Target, the IS66 family insertion sequence element accessory protein TnpB from uncultured Sutterella sp.: MKFPSGNRRITLVVSPVDLRSGYRSLSAIARAALDIDVESGKEIVVFISRRRTCCKVIWCDERGSATLIRGLHVGRFESFLARAEGPSTKHFTAADLEKFLDGDPIYVKRSGLLS
Starting nanobody, numbered sequentially along the chain: QVQLVESGGGLVQPGGSLRLSCAASGFTLSNYVMNWYRQVPGQGLEWVTSIKTRGRTRYADSVKGRFTVSRDNPKSTVSLQMNSLKPEDTGVYYCMALSVFNLNDYHWGQGTQVTVSS

This is the structural model for those sequences.
């Protein structure tokens, strides 16, 4: 899926979030947990549901705030390993985000890591 | 059962001071990052300050040097000392708690009004 990332830094929050939360609460979580200022217009933050069937992408420009809600018809968004302490994050390139939003793998899975 | 209650708002002249309090109940405050936000008339919600579980503080540039956040975990309170208040500080101030263990575990207070008017 093409996404208008521009020059923004893209961060995936690996720790799952209840996506009934709207832009206000999600942007506050990004600030409080990650020190990310979505309102700066320089940041894109991606949140994922526990089942990884839905994600929300939040960002801001000079005209306002925006939220993309993306659900997959089949399959799940790629999972990443969480850190032992604190909320886990992953940096995405613009190309990574576009693959992720289609439910495509960004990285090749290593055989034998999953049982 | 979880509740955050802000207090200490009011009307004050420019250059004055107010101390806001946020009283928490129903959870262990020490496990939460505590935050202050404000809603300024005609604008979106604005982050003001955060105080981490271990006490490190962060401030918005617009309030740095004038506002001081503190926490008293045994009393389950967070305070915001606001000095040298300006008309642009007018708004509804909200306390927000975020668990360090679970991003779904966050709570908003109902807000307290601060009005800075000459």
């Amino acid at each position: 899926m093409k996404f208008p990332s521009g020059n923004r830094r893209i961060t995936l929050v690996v720790s799952p979030v209840d996506l009934r939360s709207g832009y206000r609460s999600l942007s506050a979580i990004a600030r409080a947990a990650l020190d990310i200022d979505v309102e700066s217009g320089k940041e894109i933050v991606v949140f994922i549901s526990r089942r990884r069937t839905c994600c929300k992408v939040i960002w801001c420009d000079e005209r306002g705030s925006a939220t993309l809600i993306r659900g997959l018809h089949v399959g799940r968004f790629e999972s990443f390993l969480a850190r032992a302490e604190g909320p886990s994050t992953k940096h995405f390139t613009a190309a990574d985000l576009e693959k992720f939003l289609d439910g495509d793998p960004i990285y090749v899975k290593r055989s034998g890591l999953l049982s | 059962q979880v509740q955050l209650v802000e207090s200490g708002g009011g009307l004050v002249q420019p250059g004055g001071s107010l101390r806001l309090s946020c009283a928490a109940s129903g959870f262990t405050l020490s496990n939460y990052v505590m935050n202050w936000y404000r809603q300024v008339p005609g604008q979106g919600l604005e982050w003001v300050t955060s105080i981490k579980t271990r006490g490190r503080t962060r401030y918005a540039d617009s309030v740095k040097g004038r506002f001081t956040v503190s926490r008293d975990n045994p009393k389950s309170t967070v305070s915001l000392q606001m000095n040298s208040l300006k008309p642009e500080d007018t708004g509804v101030y909200y306390c927000m708690a975020l668990s360090v263990f679970n991003l779904n575990d966050y709570h908003w207070g109902q807000g307290t009004q601060v009005t800075v008017s000459s």

Every structure and every change in binding described here was computed, taken from how a structure prediction model rated each variant's interface; nothing was measured.

The first round combined three substitutions in the starting nanobody: Arg56 to Tyr in CDR2, and Leu98 to Asp and Val100 to Ile in CDR3. Together they were computed to be strongly unfavorable, so the starting design remained the best design so far. Arg56 had formed a salt bridge with the target's Asp35, Leu98 had packed against the target's Ile29, Ala32 and Ala33, and Val100 had only grazed its Gly86. The model could not place the variant with confidence, so the new contacts are unknown. A likely contributor is the negative charge of Asp98 facing an apolar patch, though the round did not separate the three changes.

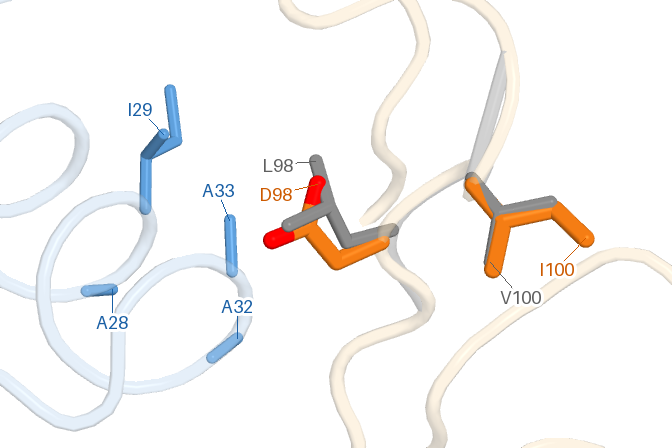
Leu98 to Asp and Val100 to Ile, laid onto the earlier design's pose, with the old side chains in gray, the new ones in orange and the target's Ala28, Ile29, Ala32 and Ala33 in blue. Each close-up shows one of several predicted models, with close polar atoms joined by dashes; a bond that most other predictions lack is treated as absent in the text.

The next round changed Val33 to Pro in CDR1, Arg58 to His in CDR2 and Tyr106 to Trp in CDR3. The set was computed to be strongly unfavorable, and the starting design was kept. Before the change, Val33 packed on the target's Ala32, Arg58 made only a marginal contact with Asp35, and Tyr106 hydrogen-bonded to Ser21 while packing on Ser25 and Ile29. No trustworthy placement came back for the variant. The bulkier Trp106 may have fitted poorly where Tyr106 had sat, but any of the three could be responsible.

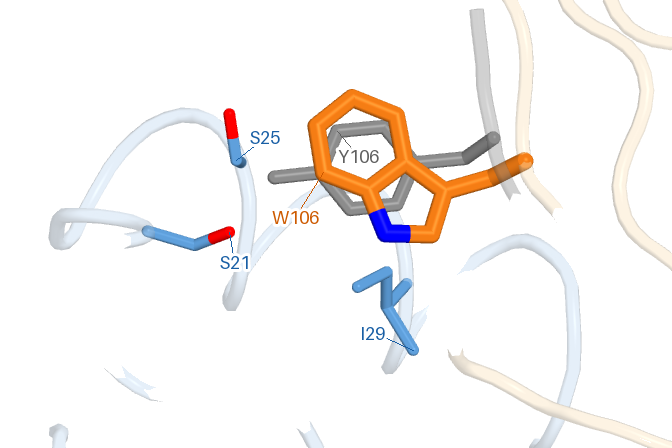
Tyr106 to Trp, shown with the target's Ser21, Ser25 and Ile29.

Leu98 to Arg, in CDR3, was then tried alone. This single substitution was computed to be strongly unfavorable, leaving the best design so far unchanged. Leu98 had rested on the target's Ile29, Ala32 and Ala33, all apolar side chains. With Arg98 the predicted complex was too uncertain to read contacts from. The probable reason is that a long, positively charged side chain is a poor partner for that apolar surface.

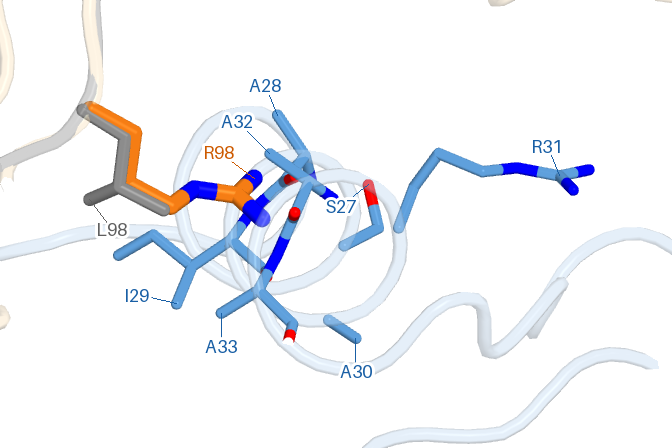
Leu98 to Arg, laid onto the earlier design's pose, with target residues Ser27 to Ala33.

Another round paired Leu98 to Lys with Asn104 to Phe, both in CDR3. The pair was computed to be strongly unfavorable and was not carried forward. Leu98 had its apolar contacts with the target's Ile29, Ala32 and Ala33, while Asn104 packed on Val17 and Asp18 and hydrogen-bonded to the backbone of Asp18. The model again gave no reliable arrangement. Lys98 would bring a charge to the apolar patch, which may explain much of the loss, but the effect of Phe104 cannot be told apart from it.

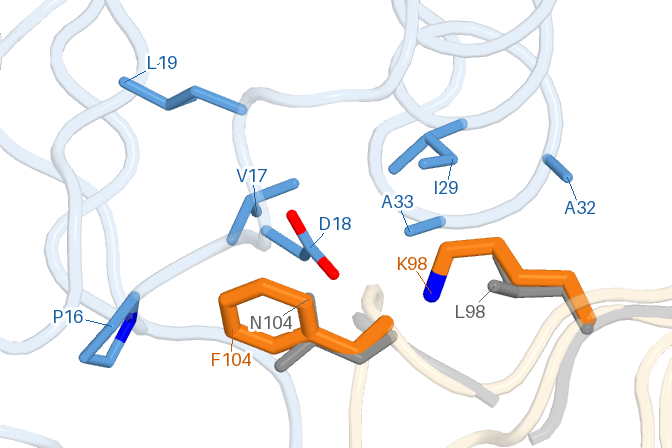
Asn104 to Phe and Leu98 to Lys, laid onto the earlier design's pose, with the target's Pro16, Val17, Asp18, Leu19, Ile29, Ala32 and Ala33.

Asn104 to Thr was tested by itself. It was computed to be neutral, and the starting design stayed in place. Thr104 still packed on the target's Val17 and Asp18 but no longer hydrogen-bonded to the backbone of Asp18. Elsewhere, the binder's Leu103 gained packing on the target's Ser15, and Arg56 lost its salt bridge with Asp35. Thr is small and polar like Asn, which may be why the site tolerated it.

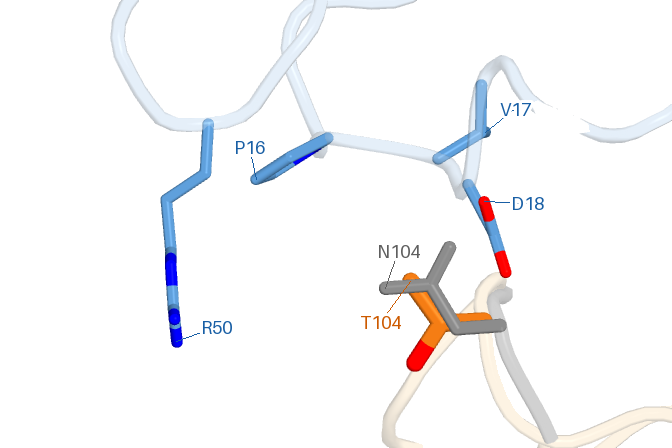
Asn104 to Thr, shown with the target's Pro16, Val17, Asp18 and Arg50.

Three substitutions followed together: Arg58 to His in CDR2, with Asn102 to Asp and Tyr106 to Arg in CDR3. The combination was computed to be strongly unfavorable, so the best design so far did not change. His58 now packed on the target's Asp35, which Arg58 had hardly reached, and residue 102 had no steady target contact before or after. Arg106 kept the hydrogen bond to Ser21 and the packing on Ile29 but lost Ser25. The binder's Arg56 also lost its salt bridge with Asp35, and Leu98 its packing on Ile29. Replacing an aromatic ring with a charged chain beside Ile29 may have hurt, though the round does not isolate it.

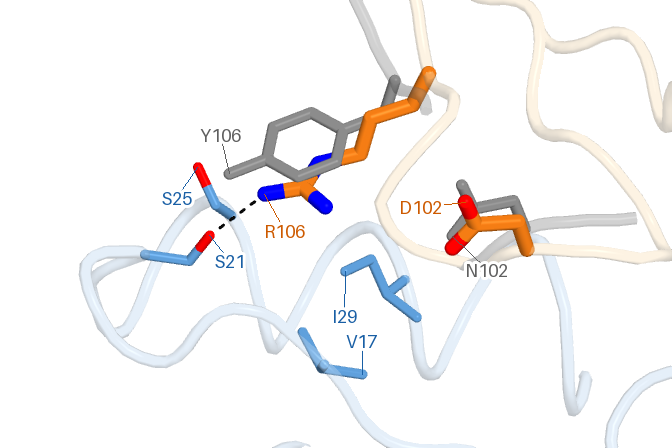
Tyr106 to Arg and Asn102 to Asp, shown with the target's Val17, Ser21, Ser25 and Ile29.

Leu98 to Asp, seen earlier in a group, was now made alone. On its own it was computed to be strongly unfavorable, and the starting design was retained. The packing of Leu98 on the target's Ile29, Ala32 and Ala33 was replaced by a complex the model could not resolve confidently. Since Arg98 had fared just as poorly, the simplest inference is that charge of either sign is unwelcome against this apolar patch.

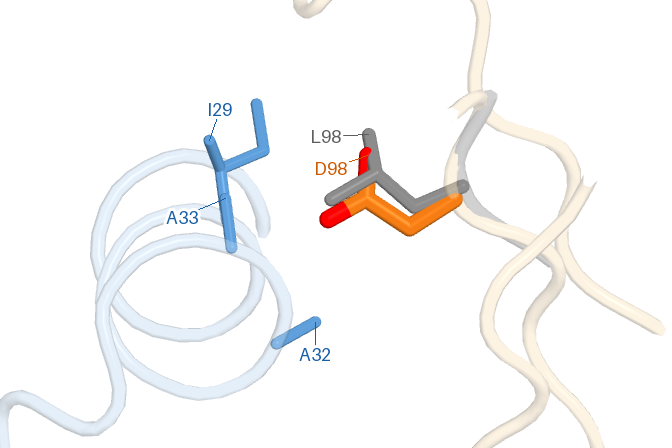
Leu98 to Asp, laid onto the earlier design's pose, with the target's Ile29, Ala32 and Ala33.

Asn104 to Gly removed the side chain at that CDR3 position. The change was computed to be neutral, and the starting design was kept. Where Asn104 had packed on the target's Val17 and Asp18 and hydrogen-bonded to the backbone of Asp18, Gly104 made only faint contact with Pro16, Val17 and Asp18. Taken with the Thr result, this suggests that the hydrogen bond contributed little to the predicted binding.

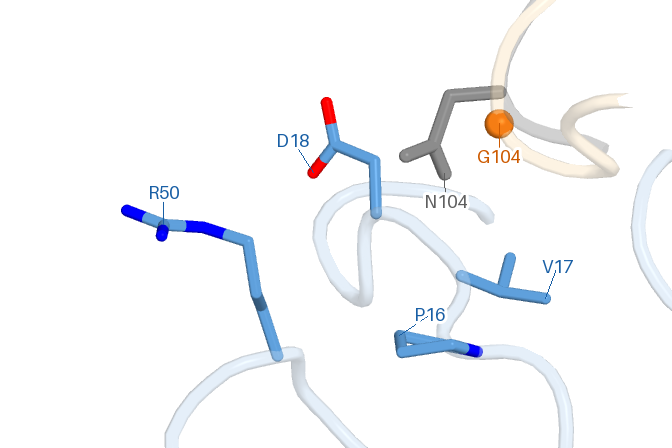
Asn104 to Gly, shown with the target's Pro16, Val17, Asp18 and Arg50.

Lys52 to Ser, in CDR2, came next as a single substitution. It was computed to be favorable and became the best design so far. Lys52 had hydrogen-bonded to the backbone of the target's Ala32 and formed a salt bridge with Asp35; Ser52 had no steady contact at all. Arg56 lost its salt bridge with Asp35 too, while Arg58 gained packing on Asp35 and hydrogen bonds to the backbones of Arg31 and Ala32. Removing one positive charge may have let Arg58 take over this acidic spot.

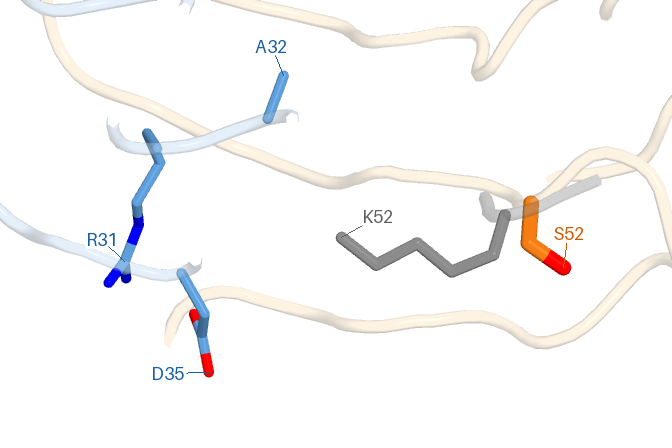
Lys52 to Ser, shown with the target's Arg31, Ala32 and Asp35.

Arg58 to Pro then tested that newly engaged CDR2 residue. It was computed to be neutral, so the Ser52 design was kept. Arg58 had hydrogen-bonded to the backbones of the target's Arg31 and Ala32 and had both packed on and formed a salt bridge with Asp35; Pro58 held none of this. The contacts do not explain why so large a loss cost so little, and they leave the benefit of Ser52 only partly understood.

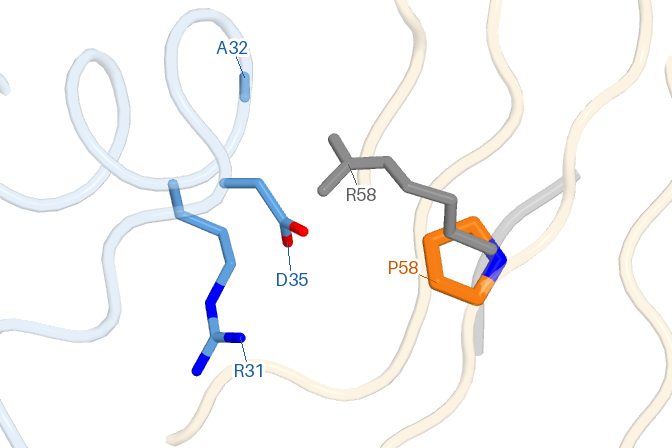
Arg58 to Pro, shown with the target's Arg31, Ala32 and Asp35.

A triple change put Ala in place of Arg58 in CDR2, Leu in place of Met96 and Ile in place of Tyr106 in CDR3. Together these were computed to be unfavorable, and the Ser52 design stood. Ala58 lost every contact Arg58 had made. Leu96 touched the target's Ala28 only lightly, where Met96 had lightly touched both Ala28 and Ile29. Ile106 still packed on Ser25 and Ile29 but could not hydrogen-bond to Ser21, and the binder's Tyr37 lost its hydrogen bond to the backbone of Ala28. The missing polar group at 106 is a plausible cause, not an isolated one.

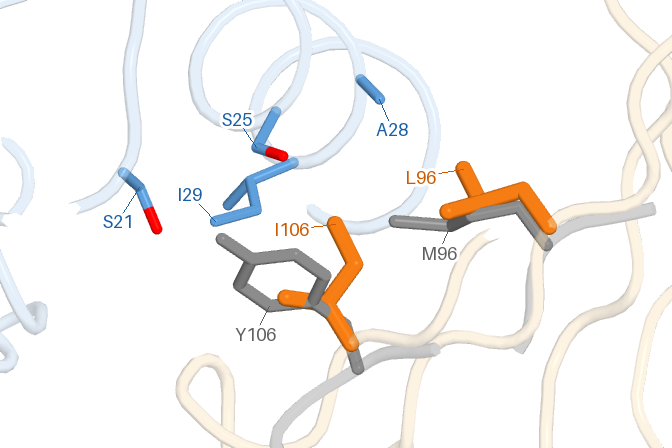
Tyr106 to Ile and Met96 to Leu, shown with the target's Ser21, Ser25, Ala28 and Ile29.

Thr57 to Ile in CDR2 was combined with Val100 to Leu and Phe101 to Arg in CDR3. The trio was computed to be favorable, and all three substitutions were carried forward. Val100 had only brushed the target's Gly86, whereas Leu100 packed on Ala33 and Pro87. Positions 57 and 101 had no steady target contact before or after. The larger apolar side chain at 100 offers the clearest reason, but the round does not show how much the other two contributed.

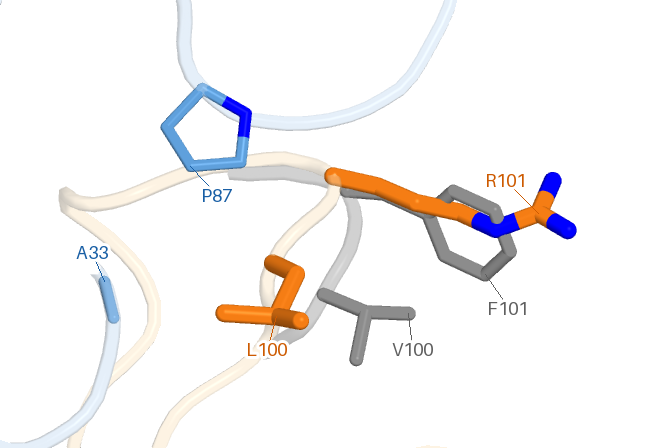
Val100 to Leu and Phe101 to Arg, shown with the target's Ala33 and Pro87.

Two CDR3 substitutions, Met96 to Phe and Ser99 to Asn, were added to that design. The pair was computed to be favorable, giving a new best design so far. Met96 had made slight contact with the target's Ala28 and Ile29, while Phe96 packed firmly on Ala28, Ile29 and Ala32. The binder's Val33 regained its packing on Ala32, and Tyr37 lost a hydrogen bond to the backbone of Ala28. Residue 99 had no steady target contact either way. A broad aromatic ring probably covers this apolar surface better, although Asn99 was not tested separately.

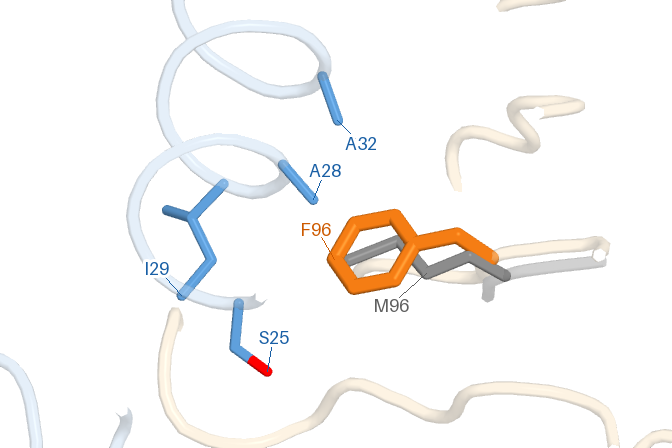
Met96 to Phe, shown with the target's Ser25, Ala28, Ile29 and Ala32.

Leu103 to Val and Tyr106 to Arg were then made together in CDR3. The pair was computed to be strongly unfavorable, so the Phe96 design was kept. Val103 preserved the packing on the target's Val17, Ile29 and Pro87. Arg106 kept Ser21 and Ile29 and added a hydrogen bond to the backbone of Asp18, but lost Ser25. Val33 also lost its packing on Ala32, while Tyr37 and Arg58 gained hydrogen bonds to the backbones of Ala28 and Arg31. Loss of the aromatic ring at 106 may matter more than the added polar contacts, but the pair was not separated.

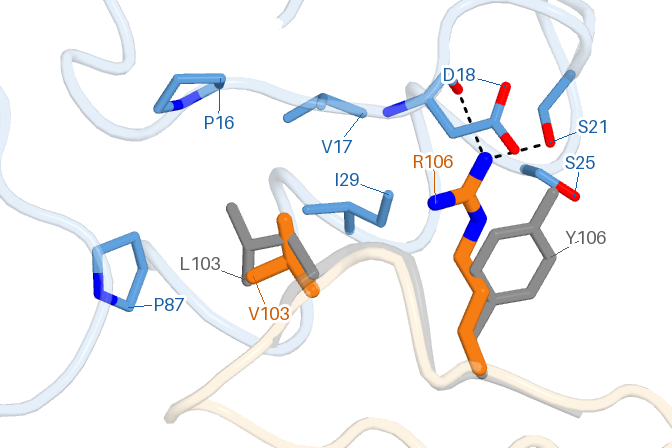
Leu103 to Val and Tyr106 to Arg, shown with the target's Pro16, Val17, Asp18, Ser21, Ser25, Ile29 and Pro87.

Val33 to Tyr, in CDR1, was a lone substitution. It was computed to be unfavorable, and the Phe96 design remained in place. Val33 had packed on the target's Ala32; Tyr33 made only glancing contact with the same residue. The likely reason is size, with the small apolar side chain suiting this spot better than a large ring.

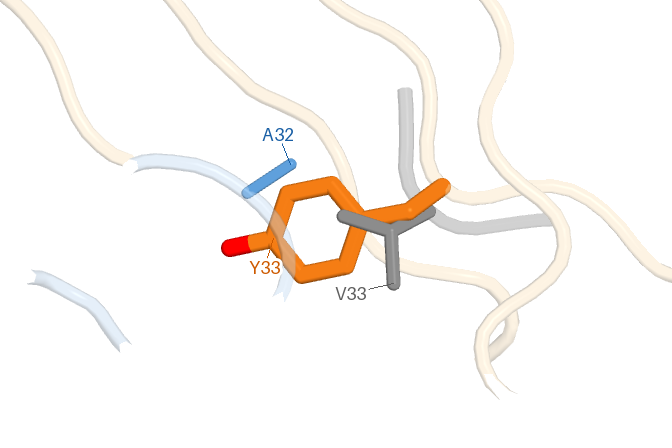
Val33 to Tyr, shown with the target's Ala32.

Phe96 to Leu and Leu100 to Phe altered two CDR3 positions at once. They were computed to be unfavorable as a pair, and neither was kept. Leu96 had only slight contact with the target's Ala28, where Phe96 had packed on Ala28, Ile29 and Ala32. Phe100 moved its packing from Ala33 to Gly86 and Pro87. Val33 lost Ala32 and the binder's Leu45 lost the target's Arg24, while Tyr37 and Arg58 gained hydrogen bonds to the target's backbone. Reduced apolar cover at 96 is a reasonable explanation, though the change at 100 may share in it.

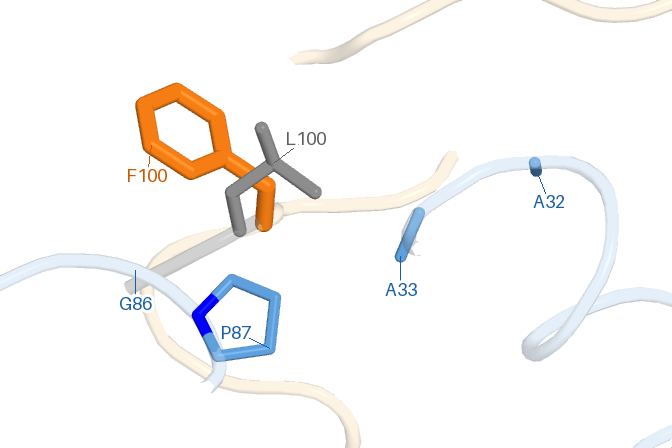
Leu100 to Phe, shown with the target's Ala32, Ala33, Gly86 and Pro87.

The best design overall was therefore the one with Phe96 and Asn99, which also carries Ser52, Ile57, Leu100 and Arg101. Compared with the starting nanobody, it was computed to be strongly favorable.

Best design: QVQLVESGGGLVQPGGSLRLSCAASGFTLSNYVMNWYRQVPGQGLEWVTSISTRGRIRYADSVKGRFTVSRDNPKSTVSLQMNSLKPEDTGVYYCFALNLRNLNDYHWGQGTQVTVSS

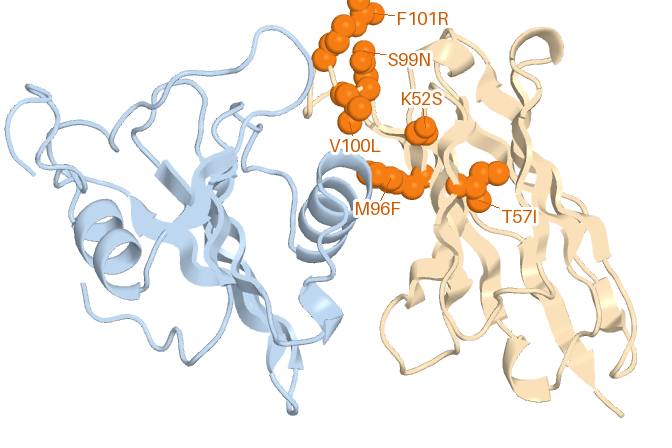
The whole final complex, with the target in pale blue, the binder in pale orange and the side chains that differ from the start as orange spheres.

For this target, the predictions favor a binder that covers the apolar helical surface of Ala28, Ile29, Ala32 and Ala33. Position 98 has the clearest requirement: keep the apolar Leu, since Asp and Arg each failed alone. Position 33 favors small, apolar Val over Tyr. Phe at 96 and Leu at 100 look favorable, but both arrived with other changes. Tyr106, which pairs an aromatic ring with a hydrogen bond to the target's Ser21, is worth keeping; every set that replaced it did worse, though none isolated it. Position 104 is forgiving of Thr and Gly, while Phe there remains unresolved. Near the target's Asp35, positive charge is less necessary than it looks: Ser52 was favorable despite losing a salt bridge, and Pro58 was neutral. The framework contacts from Tyr37, Leu45, Trp47 and Trp108 were never tested directly, so the cautious choice is to leave them alone. Above all, avoid placing charge against the apolar patch, and do not assume that more hydrogen bonds mean stronger predicted binding.